# Reading the interface between a minibinder and a plant gamma-glutamylcyclotransferase

The target is a glutathione-specific gamma-glutamylcyclotransferase from seed plants, an enzyme that breaks down glutathione. The site considered here consists mostly of loops, bordered by helices and strands.

Target sequence, possibly one domain of the protein: MVFWVFGYGSLVWNPGFDYDEKIVGFIKDYRRVFDLACIDHRGTPESPARTCTLEEKEGAICWGTAYCVRGGPEREKLAMQYLERRECEYDRKTIVTFFKEGDSQHPALTDVIVFTSTPDKVNNKYYLGPAPLEDMARQIATAYGPCGNNRDYLFLLEKAMHDIGHEDNLVIELANEVRKVLGVGNVLTNVATAQLPHPPHVSIPSRQLQPLPEPIVLDG

Starting minibinder, 90 residues: MRRLDFDPDNIERPAEEFYDYARDEYPDFDFFRDVDDDTARDFIRNIFEFFAENPGHLDVVRDRYGDDPDLDYVTDDDVFDSVFRGRFRQ

In silico complex, binder last:
Amino acid sequence: MVFWVFGYGSLVWNPGFDYDEKIVGFIKDYRRVFDLACIDHRGTPESPARTCTLEEKEGAICWGTAYCVRGGPEREKLAMQYLERRECEYDRKTIVTFFKEGDSQHPALTDVIVFTSTPDKVNNKYYLGPAPLEDMARQIATAYGPCGNNRDYLFLLEKAMHDIGHEDNLVIELANEVRKVLGVGNVLTNVATAQLPHPPHVSIPSRQLQPLPEPIVLDG
Amino acid sequence: MRRLDFDPDNIERPAEEFYDYARDEYPDFDFFRDVDDDTARDFIRNIFEFFAENPGHLDVVRDRYGDDPDLDYVTDDDVFDSVFRGRFRQ
């Protein structure tokens, strides 16, 4: 049995782990939304970033990439441990059916893992929920953290979706609105971290999976 | 696991000590293989400047990445997880 994970955000352009196959395709009944806060690496608690999660939506299609890891239970376990640490704010792992380009009627994969976040503020302190497009754009245009700007995350996702040939309407509309905000004023030049270095845009080739640190036993 | 040495009035020594610690602890991490040493030091210096300008942010790092709930301080590993591993999230 092989391990498959579906990427719809940064996994599309930056999987960060060794994989054996990558397939462009889509899942049904989910749509991409920017309803999840990032308060530590792309934003702060006072000025949170907006990052992707998925929302259940009957009839919707979400394009992305599926990645597989083969080579037996140990290699699959290392990949899952990496993903769980990477996606720690995504409190749900859901099993989805994946359809590849050109065949929306016959599933290509039936046991694909997708990381999502609980879509309510009561049970998820990182869930911001929907907001008007212009408000989200101003937030994304200005939020930043020690790892970089929220707007760069959005522009990278826009490029990644363009490069796989399946642009996302919300991503495009939001990116256009952010560019409009950036073109109208000095707001971004007043932000203290406008000069924070971005990590080098080094394409990360397939890399050797590394064991996670030994787990710490936690209460609860 | 080592307590982060941080002084908001003088970030140069703590940033260099963090670089040395991270370099020794995570020598095979892609960042250290793909980025020259001067660029890596500048990146880490800028992170410490961010912490100096945002004094509550280290508490955020501890709350999100701290593995031991009995510690009331941030470790070098917590900062590493936040800065380097966190940037790959979806």

All structures and outcomes here come from a predictive model rather than measurement, so real binding may differ.

In the starting model, binder helix 3 lies against the target's Tyr144–Cys147 loop, and helix 4 meets the region around target Asp40. Helix 5 runs past target His41 and delivers the binder's tail to a pocket around target Ser10. Each variant is built on the best design so far, the current lead, and compared with it. Residues belong to the binder unless marked as the target's.

## The tail and the helix faces

Is p.Phe50Tyr/p.Gln90Leu tolerated without loss of affinity?

Prediction: No, modelled affinity falls sharply, and the starting design remains the lead.

Phe50, in helix 3, rests on target Tyr144, Gly145 and Pro146. The terminal Gln90 hydrogen-bonds to the backbone of target Tyr8 and Gly9. A leucine side chain cannot make those bonds, and tyrosine adds a hydroxyl to a largely nonpolar contact. Either could be costly, but the variant cannot be placed reliably, so the cause stays open.

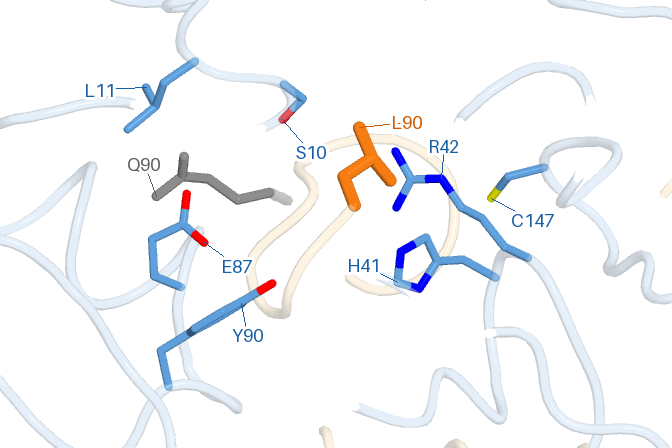
p.Gln90Leu overlaid on the earlier pose, with the old side chain gray, the new one orange, and target residues including Ser10, Leu11 and Glu87 blue. Dashes in these pictures mark polar contacts in a single prediction; the discussion ignores those that don't recur across predictions.

What happens to binding if we go with p.Ser82Phe?

Prediction: It is expected to improve greatly, and this variant becomes the current lead.

Ser82, in helix 5, only grazes target Asp40 and His41. Phenylalanine packs against both, reaches target Pro146 and Cys147, and forms a backbone hydrogen bond with target His41. The binder shifts, bringing Ile47 onto target Pro146. The ring probably fills a space between two target loops that serine is too small to span.

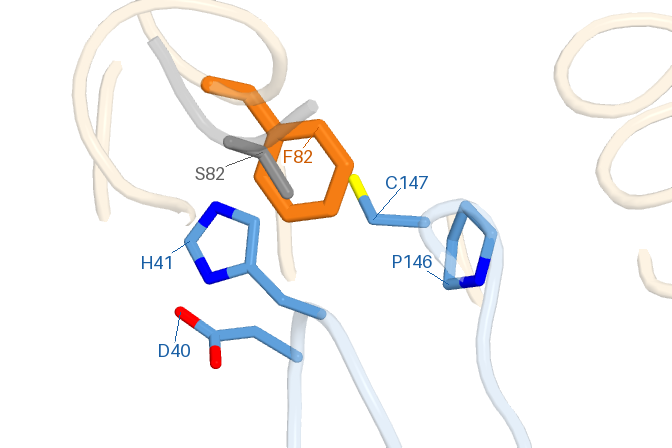
p.Ser82Phe with target Asp40, His41, Pro146 and Cys147.

Is p.Asp34Arg/p.Phe50Tyr a gain-of-affinity pair?

Prediction: No, it reduces computed affinity and is not kept.

In helix 2, Asp34 lies against target Pro200, whereas arginine only brushes target Ile216. Tyr50 holds target Pro146 but loses target Tyr144 and Gly145, and in the shifted pose His57 lets go of target Asp40. Poorer packing on these loops may explain the decline, though the two substitutions are not separated here.

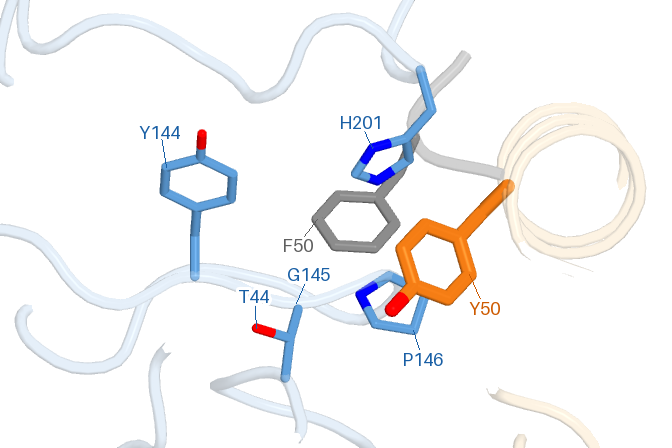
p.Phe50Tyr with target Thr44, Tyr144, Gly145 and Pro146.

Is p.Asp34Arg/p.Arg87Tyr tolerated without loss of affinity?

Prediction: Yes, and modelled affinity even improves. Both substitutions enter the current lead.

This time Arg34 forms a salt bridge with target Asp18, hydrogen-bonds to the backbone of target Phe17 and touches target Gly16. In helix 5, Arg87 makes only marginal contacts, while Tyr87 bonds through its backbone to target Asn14. As the binder resettles, Arg33 also pairs with target Asp18 and Phe84 meets target Tyr82, although Arg89 loses its bridge to target Asp40. The new foothold plausibly outweighs the losses in the tail, but neither substitution can take sole credit.

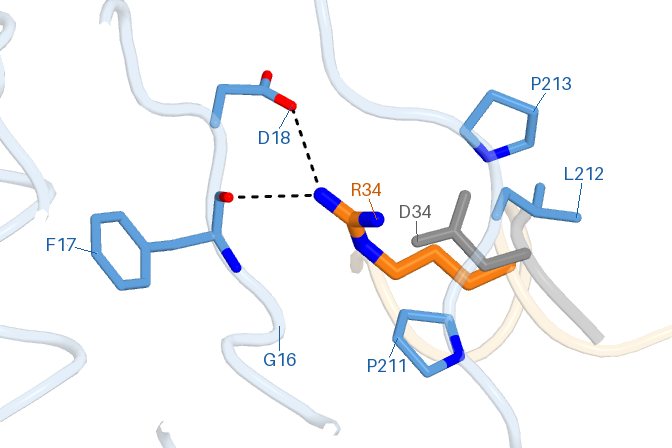
p.Asp34Arg with target Gly16, Phe17 and Asp18, the old binder overlaid on the new pose.

What does p.Phe50Tyr alone do to binding?

Prediction: Binding is expected to weaken, so Phe50 stays.

Tyrosine remains on target Gly145 and Pro146 but leaves target Tyr144. The pose moves, and Gln90 loses a hydrogen bond to target Arg42. In this lead, making room for the hydroxyl seems to disturb the fit.

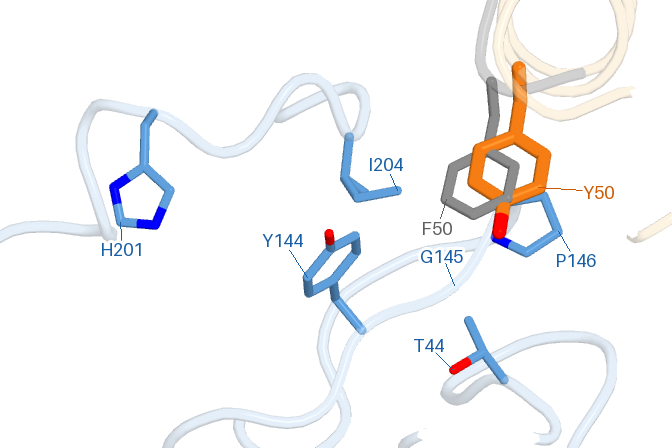
p.Phe50Tyr with target Tyr144, Gly145, Pro146 and His201.

Does p.Phe50Asn/p.Phe88Trp bring a gain in affinity?

Prediction: No, computed affinity drops steeply, and the lead stands.

Asparagine puts a small polar group where Phe50 covers the loop around target Pro146. Tryptophan enlarges position 88 in helix 5, where phenylalanine touches target Gly16 and bonds through its backbone to target Arg86. Lost packing and crowding are both possible, but there is no dependable pose to distinguish them.

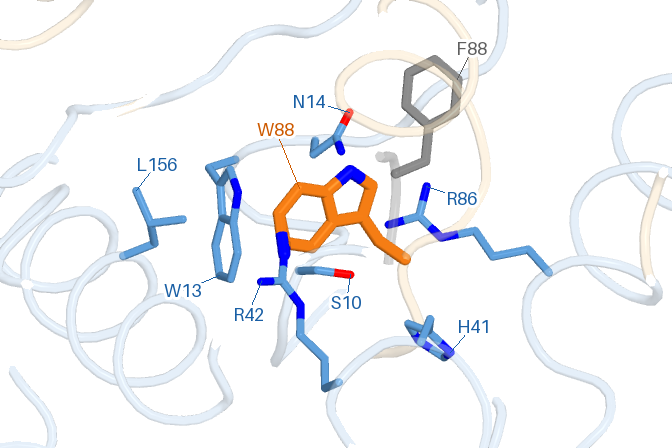
p.Phe88Trp with target Ser10, Trp13, Asn14 and Arg86.

## The charged patches and neighbouring loops

Is p.Arg89His tolerated without loss of affinity?

Prediction: Yes, with modelled affinity about unchanged. The lead keeps Arg89.

At this tail position, both side chains lie against target Arg86 and hydrogen-bond to its backbone. Histidine replaces the salt bridge to target Glu89 with a hydrogen bond, which appears to be an adequate exchange in this lead.

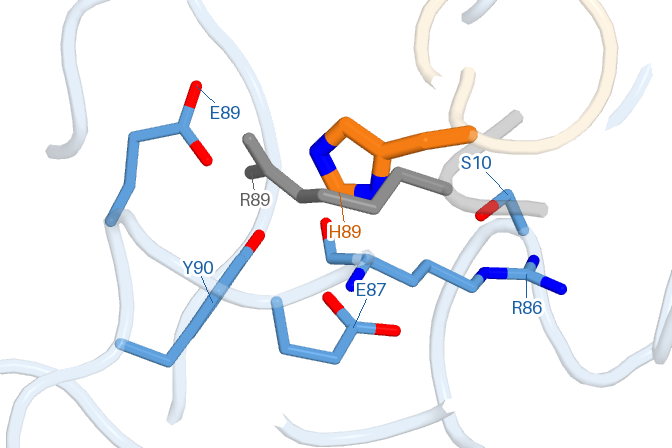
p.Arg89His with target Ser10, Arg86 and Glu89.

What happens to binding with p.Phe29Asp/p.Arg34Phe?

Prediction: It improves in the model, and both substitutions are carried forward.

Phe29, in a loop, has no lasting partner, whereas aspartate forms a salt bridge with target Arg85. Phe34 gives up arginine's polar bonds and lies along target Gly16, Phe17 and Asp18, while Arg33 still pairs with that aspartate. The adjusted pose adds contacts from Asp30 to target Tyr82, Tyr65 to target His41, and Phe84 to target Arg86. Charge pairing and ring packing may both help, in unknown shares.

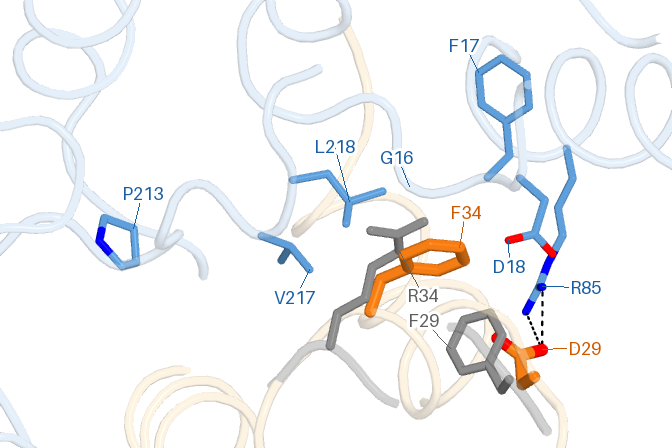
p.Phe29Asp/p.Arg34Phe with target Gly16, Phe17, Asp18 and Arg85.

Is p.Phe50Tyr a gain-of-affinity substitution in this new setting?

Prediction: No, computed affinity is roughly unchanged, and Phe50 is retained.

Tyrosine now preserves the packing on target Tyr144, Gly145 and Pro146. The earlier Tyr50 variants that lose target Tyr144 fare worse, which suggests that the hydroxyl is acceptable when the ring can stay fully seated.

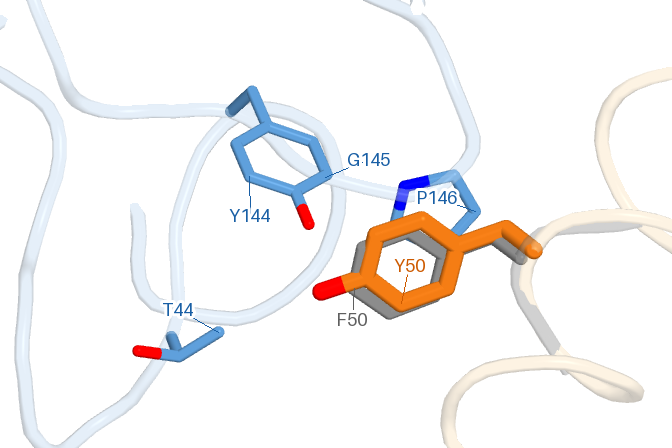
p.Phe50Tyr with target Thr44, Tyr144, Gly145 and Pro146.

Can p.Phe50Ala/p.Arg89Leu be made without losing affinity?

Prediction: No, modelled affinity is reduced, and neither is adopted.

Alanine reaches only target Pro146. In the current lead, Arg89 bridges target Asp40 and Glu89 and hydrogen-bonds to target His41. Leucine loses these bonds and rests on target Arg42 and Tyr153. His57 also leaves target Asp40 and Thr44. Both reduced packing and lost charge pairing are plausible costs.

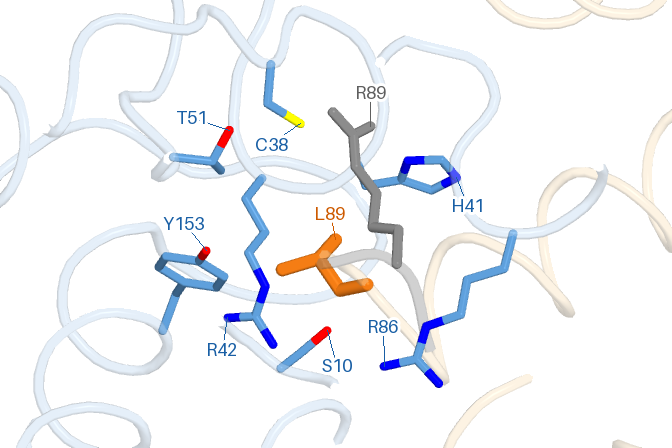
p.Arg89Leu with target Ser10, His41, Arg42 and Tyr153.

## Around target His41

What happens to binding if we choose p.Phe82Gly/p.Arg89Ile?

Prediction: It is expected to become much weaker, so the lead is unchanged.

Glycine leaves no steady contact where Phe82 spans the loops carrying target His41 and Pro146. Isoleucine touches target His41 and Arg86 but cannot replace arginine's salt bridges. Ile47, Tyr65 and Phe84 also lose contacts. The earlier gain from Phe82 alone suggests that removing its ring matters, though Ile89 may contribute.

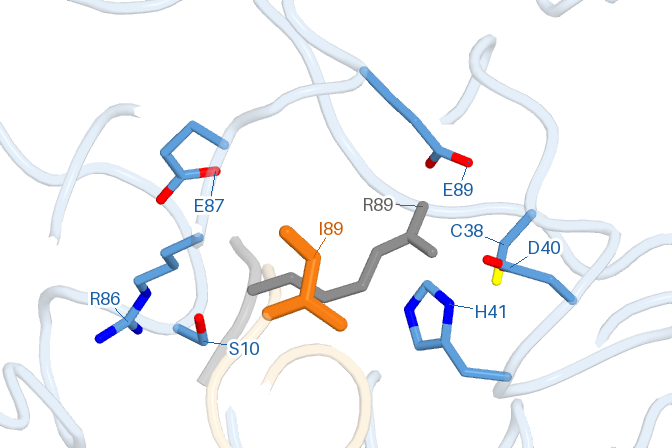
p.Arg89Ile with target Asp40, His41, Arg86 and Glu89.

Is p.Gly86Val a gain-of-affinity substitution?

Prediction: No, it greatly reduces computed affinity, and Gly86 stays.

Gly86, in helix 5, makes a backbone hydrogen bond to target His41. Valine has no stable target contact, and the binder adopts a different pose. Glycine probably permits a close approach that a branched side chain obstructs.

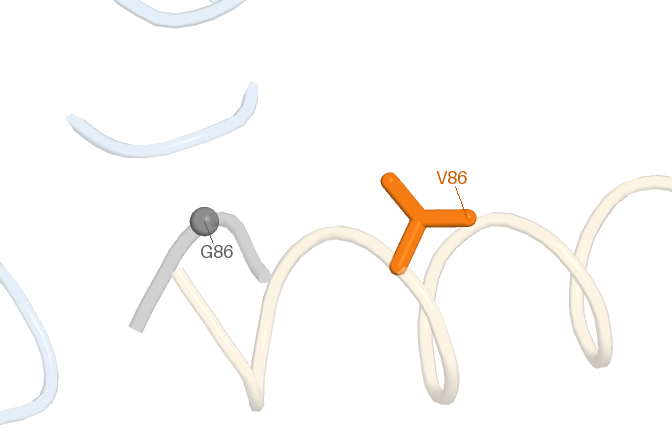
p.Gly86Val, the old binder overlaid on the new pose, with no target residue near enough to be drawn.

## Helix 3 and the pocket's surroundings

Is p.Glu49His tolerated without loss of affinity?

Prediction: Yes, modelled affinity is about the same, and the lead keeps Glu49.

This helix 3 glutamate only skims target Ile204, and histidine finds no consistent partner. The position seems to offer little to lose or gain.

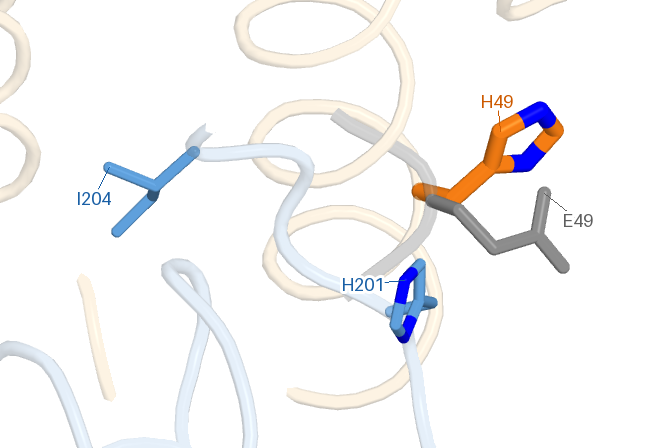
p.Glu49His with target His201 and Ile204.

How does binding respond to p.Phe43Ile/p.Arg89His?

Prediction: It weakens in the model, and the pair is not kept.

Phe43, in helix 3, touches target Cys147, while isoleucine lies on target Pro199 and Pro200 instead. Phe82 loses target Cys147 too, and His89 makes only glancing contacts. Histidine is tolerated in an earlier lead, but here it replaces an arginine that also engages target Asp40 and His41. That difference, Ile43, or both could explain the decline.

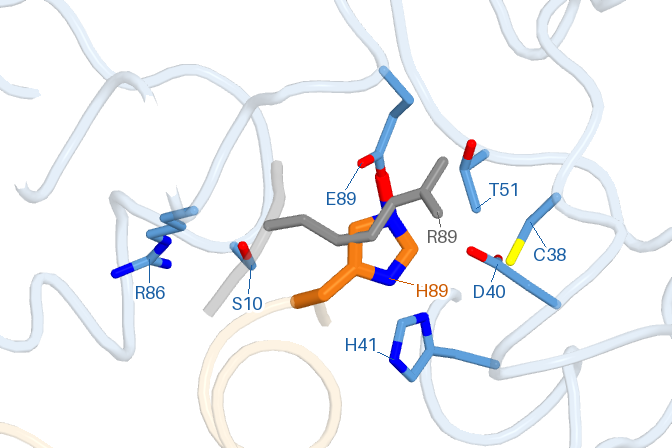
p.Arg89His with target Cys38, Asp40, His41 and Glu89.

Does p.Phe50Trp/p.Gln90Arg raise affinity?

Prediction: No, it lowers computed affinity, and the lead stands.

Tryptophan keeps the same partners as Phe50. Gln90 nestles among target Tyr8, Gly9, Leu11 and Tyr90, whereas arginine abandons them and bonds through its backbone to target Trp13 and Asn14. The pocket may not suit a longer, charged side chain, although a cost from tryptophan cannot be excluded.

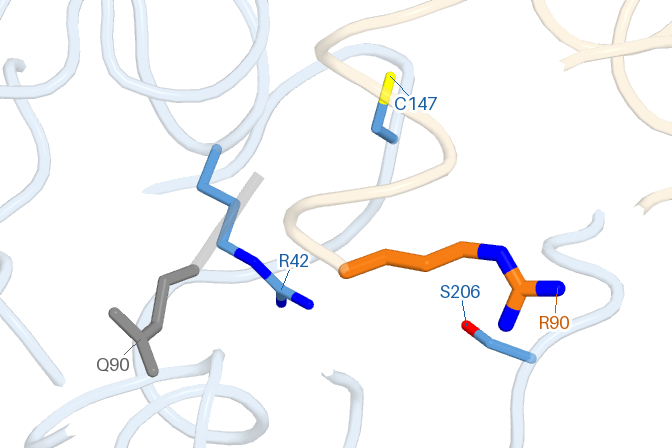
p.Gln90Arg with target Arg42, Cys147 and Ser206, the old binder overlaid on the new pose.

Is p.Arg33Lys/p.Tyr87His tolerated without loss of affinity?

Prediction: Yes, expected affinity is essentially unchanged. Arg33 and Tyr87 remain in the lead.

Lysine preserves the salt bridge from helix 2 to target Asp18, and His87 preserves the backbone hydrogen bond to target Asn14. Either positive side chain apparently serves at 33, while the bond at 87 does not require tyrosine.

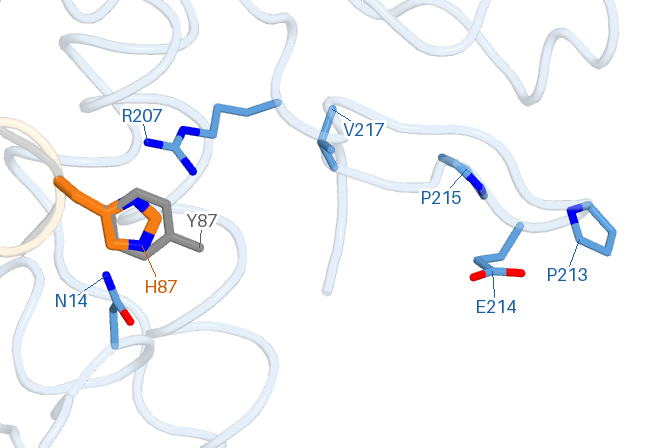
p.Tyr87His with target Asn14, Arg207 and Pro213.

What happens to binding if we go with p.Glu49Asp/p.Phe88Asn?

Prediction: Modelled binding gets weaker, and neither is carried forward.

Position 49 again goes from marginal contact to none that persists. Phe88 covers target Asn14, Gly16 and Arg86, and asparagine retains only the last while adding a hydrogen bond to target Tyr82. Phe34 also slips off target Gly16 and Phe17. Since position 49 tolerates histidine, loss of the ring is the likelier cause, though it is not isolated.

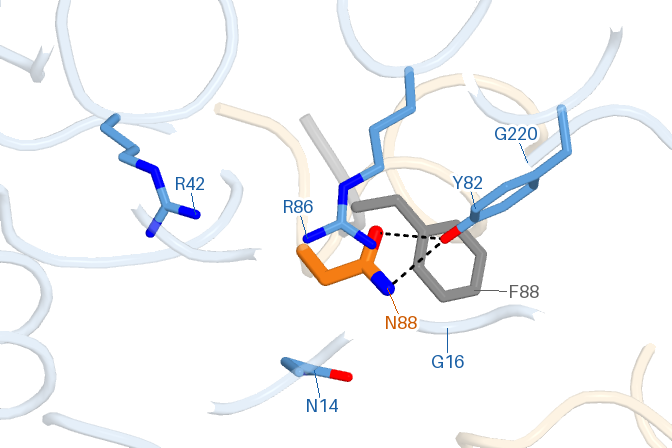
p.Phe88Asn with target Asn14, Gly16, Tyr82 and Arg86.

Is p.Ile47Arg/p.Phe50Leu a gain-of-affinity combination?

Prediction: No, computed affinity falls a long way, and the lead is retained.

In helix 3, Ile47 packs against target Pro146 and Cys147, beside Phe50. The variant has no trustworthy pose, so its contacts offer no explanation. Introducing a charge while removing the neighbouring ring could disrupt this nonpolar patch.

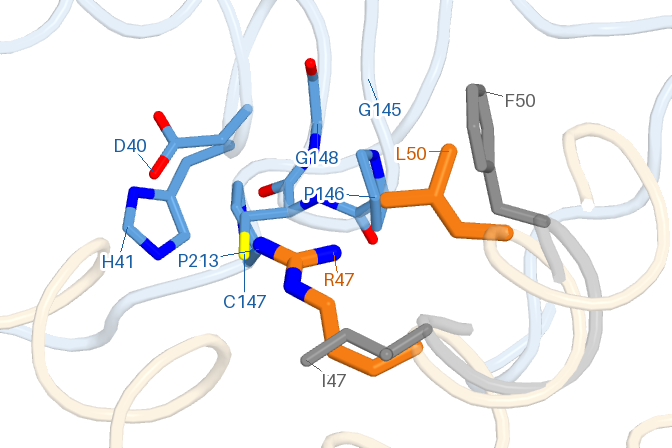
p.Ile47Arg/p.Phe50Leu overlaid on the earlier pose, with target Gly145, Pro146 and Cys147.

## The whole interface

The best design overall is p.Phe29Asp/p.Asp34Phe/p.Ser82Phe/p.Arg87Tyr relative to the start. It has a confidently modelled interface and is predicted to bind far better than the starting design.

Final sequence: MRRLDFDPDNIERPAEEFYDYARDEYPDDDFFRFVDDDTARDFIRNIFEFFAENPGHLDVVRDRYGDDPDLDYVTDDDVFDFVFRGYFRQ

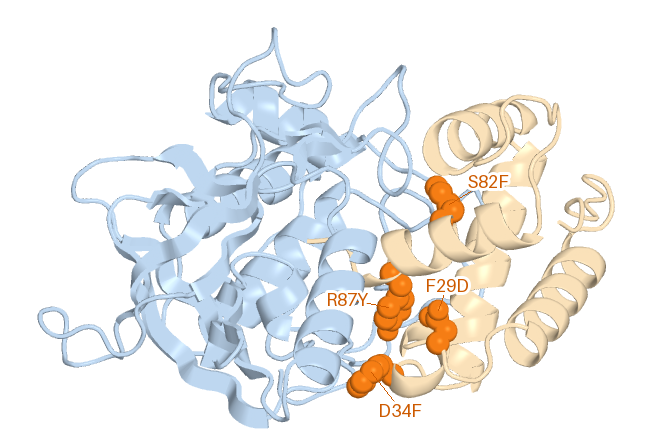
The final complex, with the target pale blue, the binder pale orange, and side chains that differ from the start as orange spheres.

The predictions favor hydrophobic cover over the target's Tyr144–Cys147 loop, supplied by Phe43, Ile47, Phe50, Phe51 and Phe82. The clearest single-substitution evidence supports a ring at 82, spanning to target His41, and glycine at 86. At 50, no variant carrying a replacement beats phenylalanine, and tyrosine is at best neutral.

Around this core, the predictions favor matched charges: Asp29 near target Arg85, arginine or lysine at 33 near target Asp18, and Arg89 near target Asp40 and Glu89, where the untested Arg64 also pairs. They also favor rings at 34 and 88 beside target Gly16, and glutamine at 90 to bond with the pocket's backbone. These preferences rest largely on paired substitutions and are less certain. Positions 49 and 87 allow some variation.

The models argue against a branched side chain at 86, a charge at 47, small replacements for the rings at 50, 82 and 88, aliphatic residues at 89, and leucine or arginine at 90.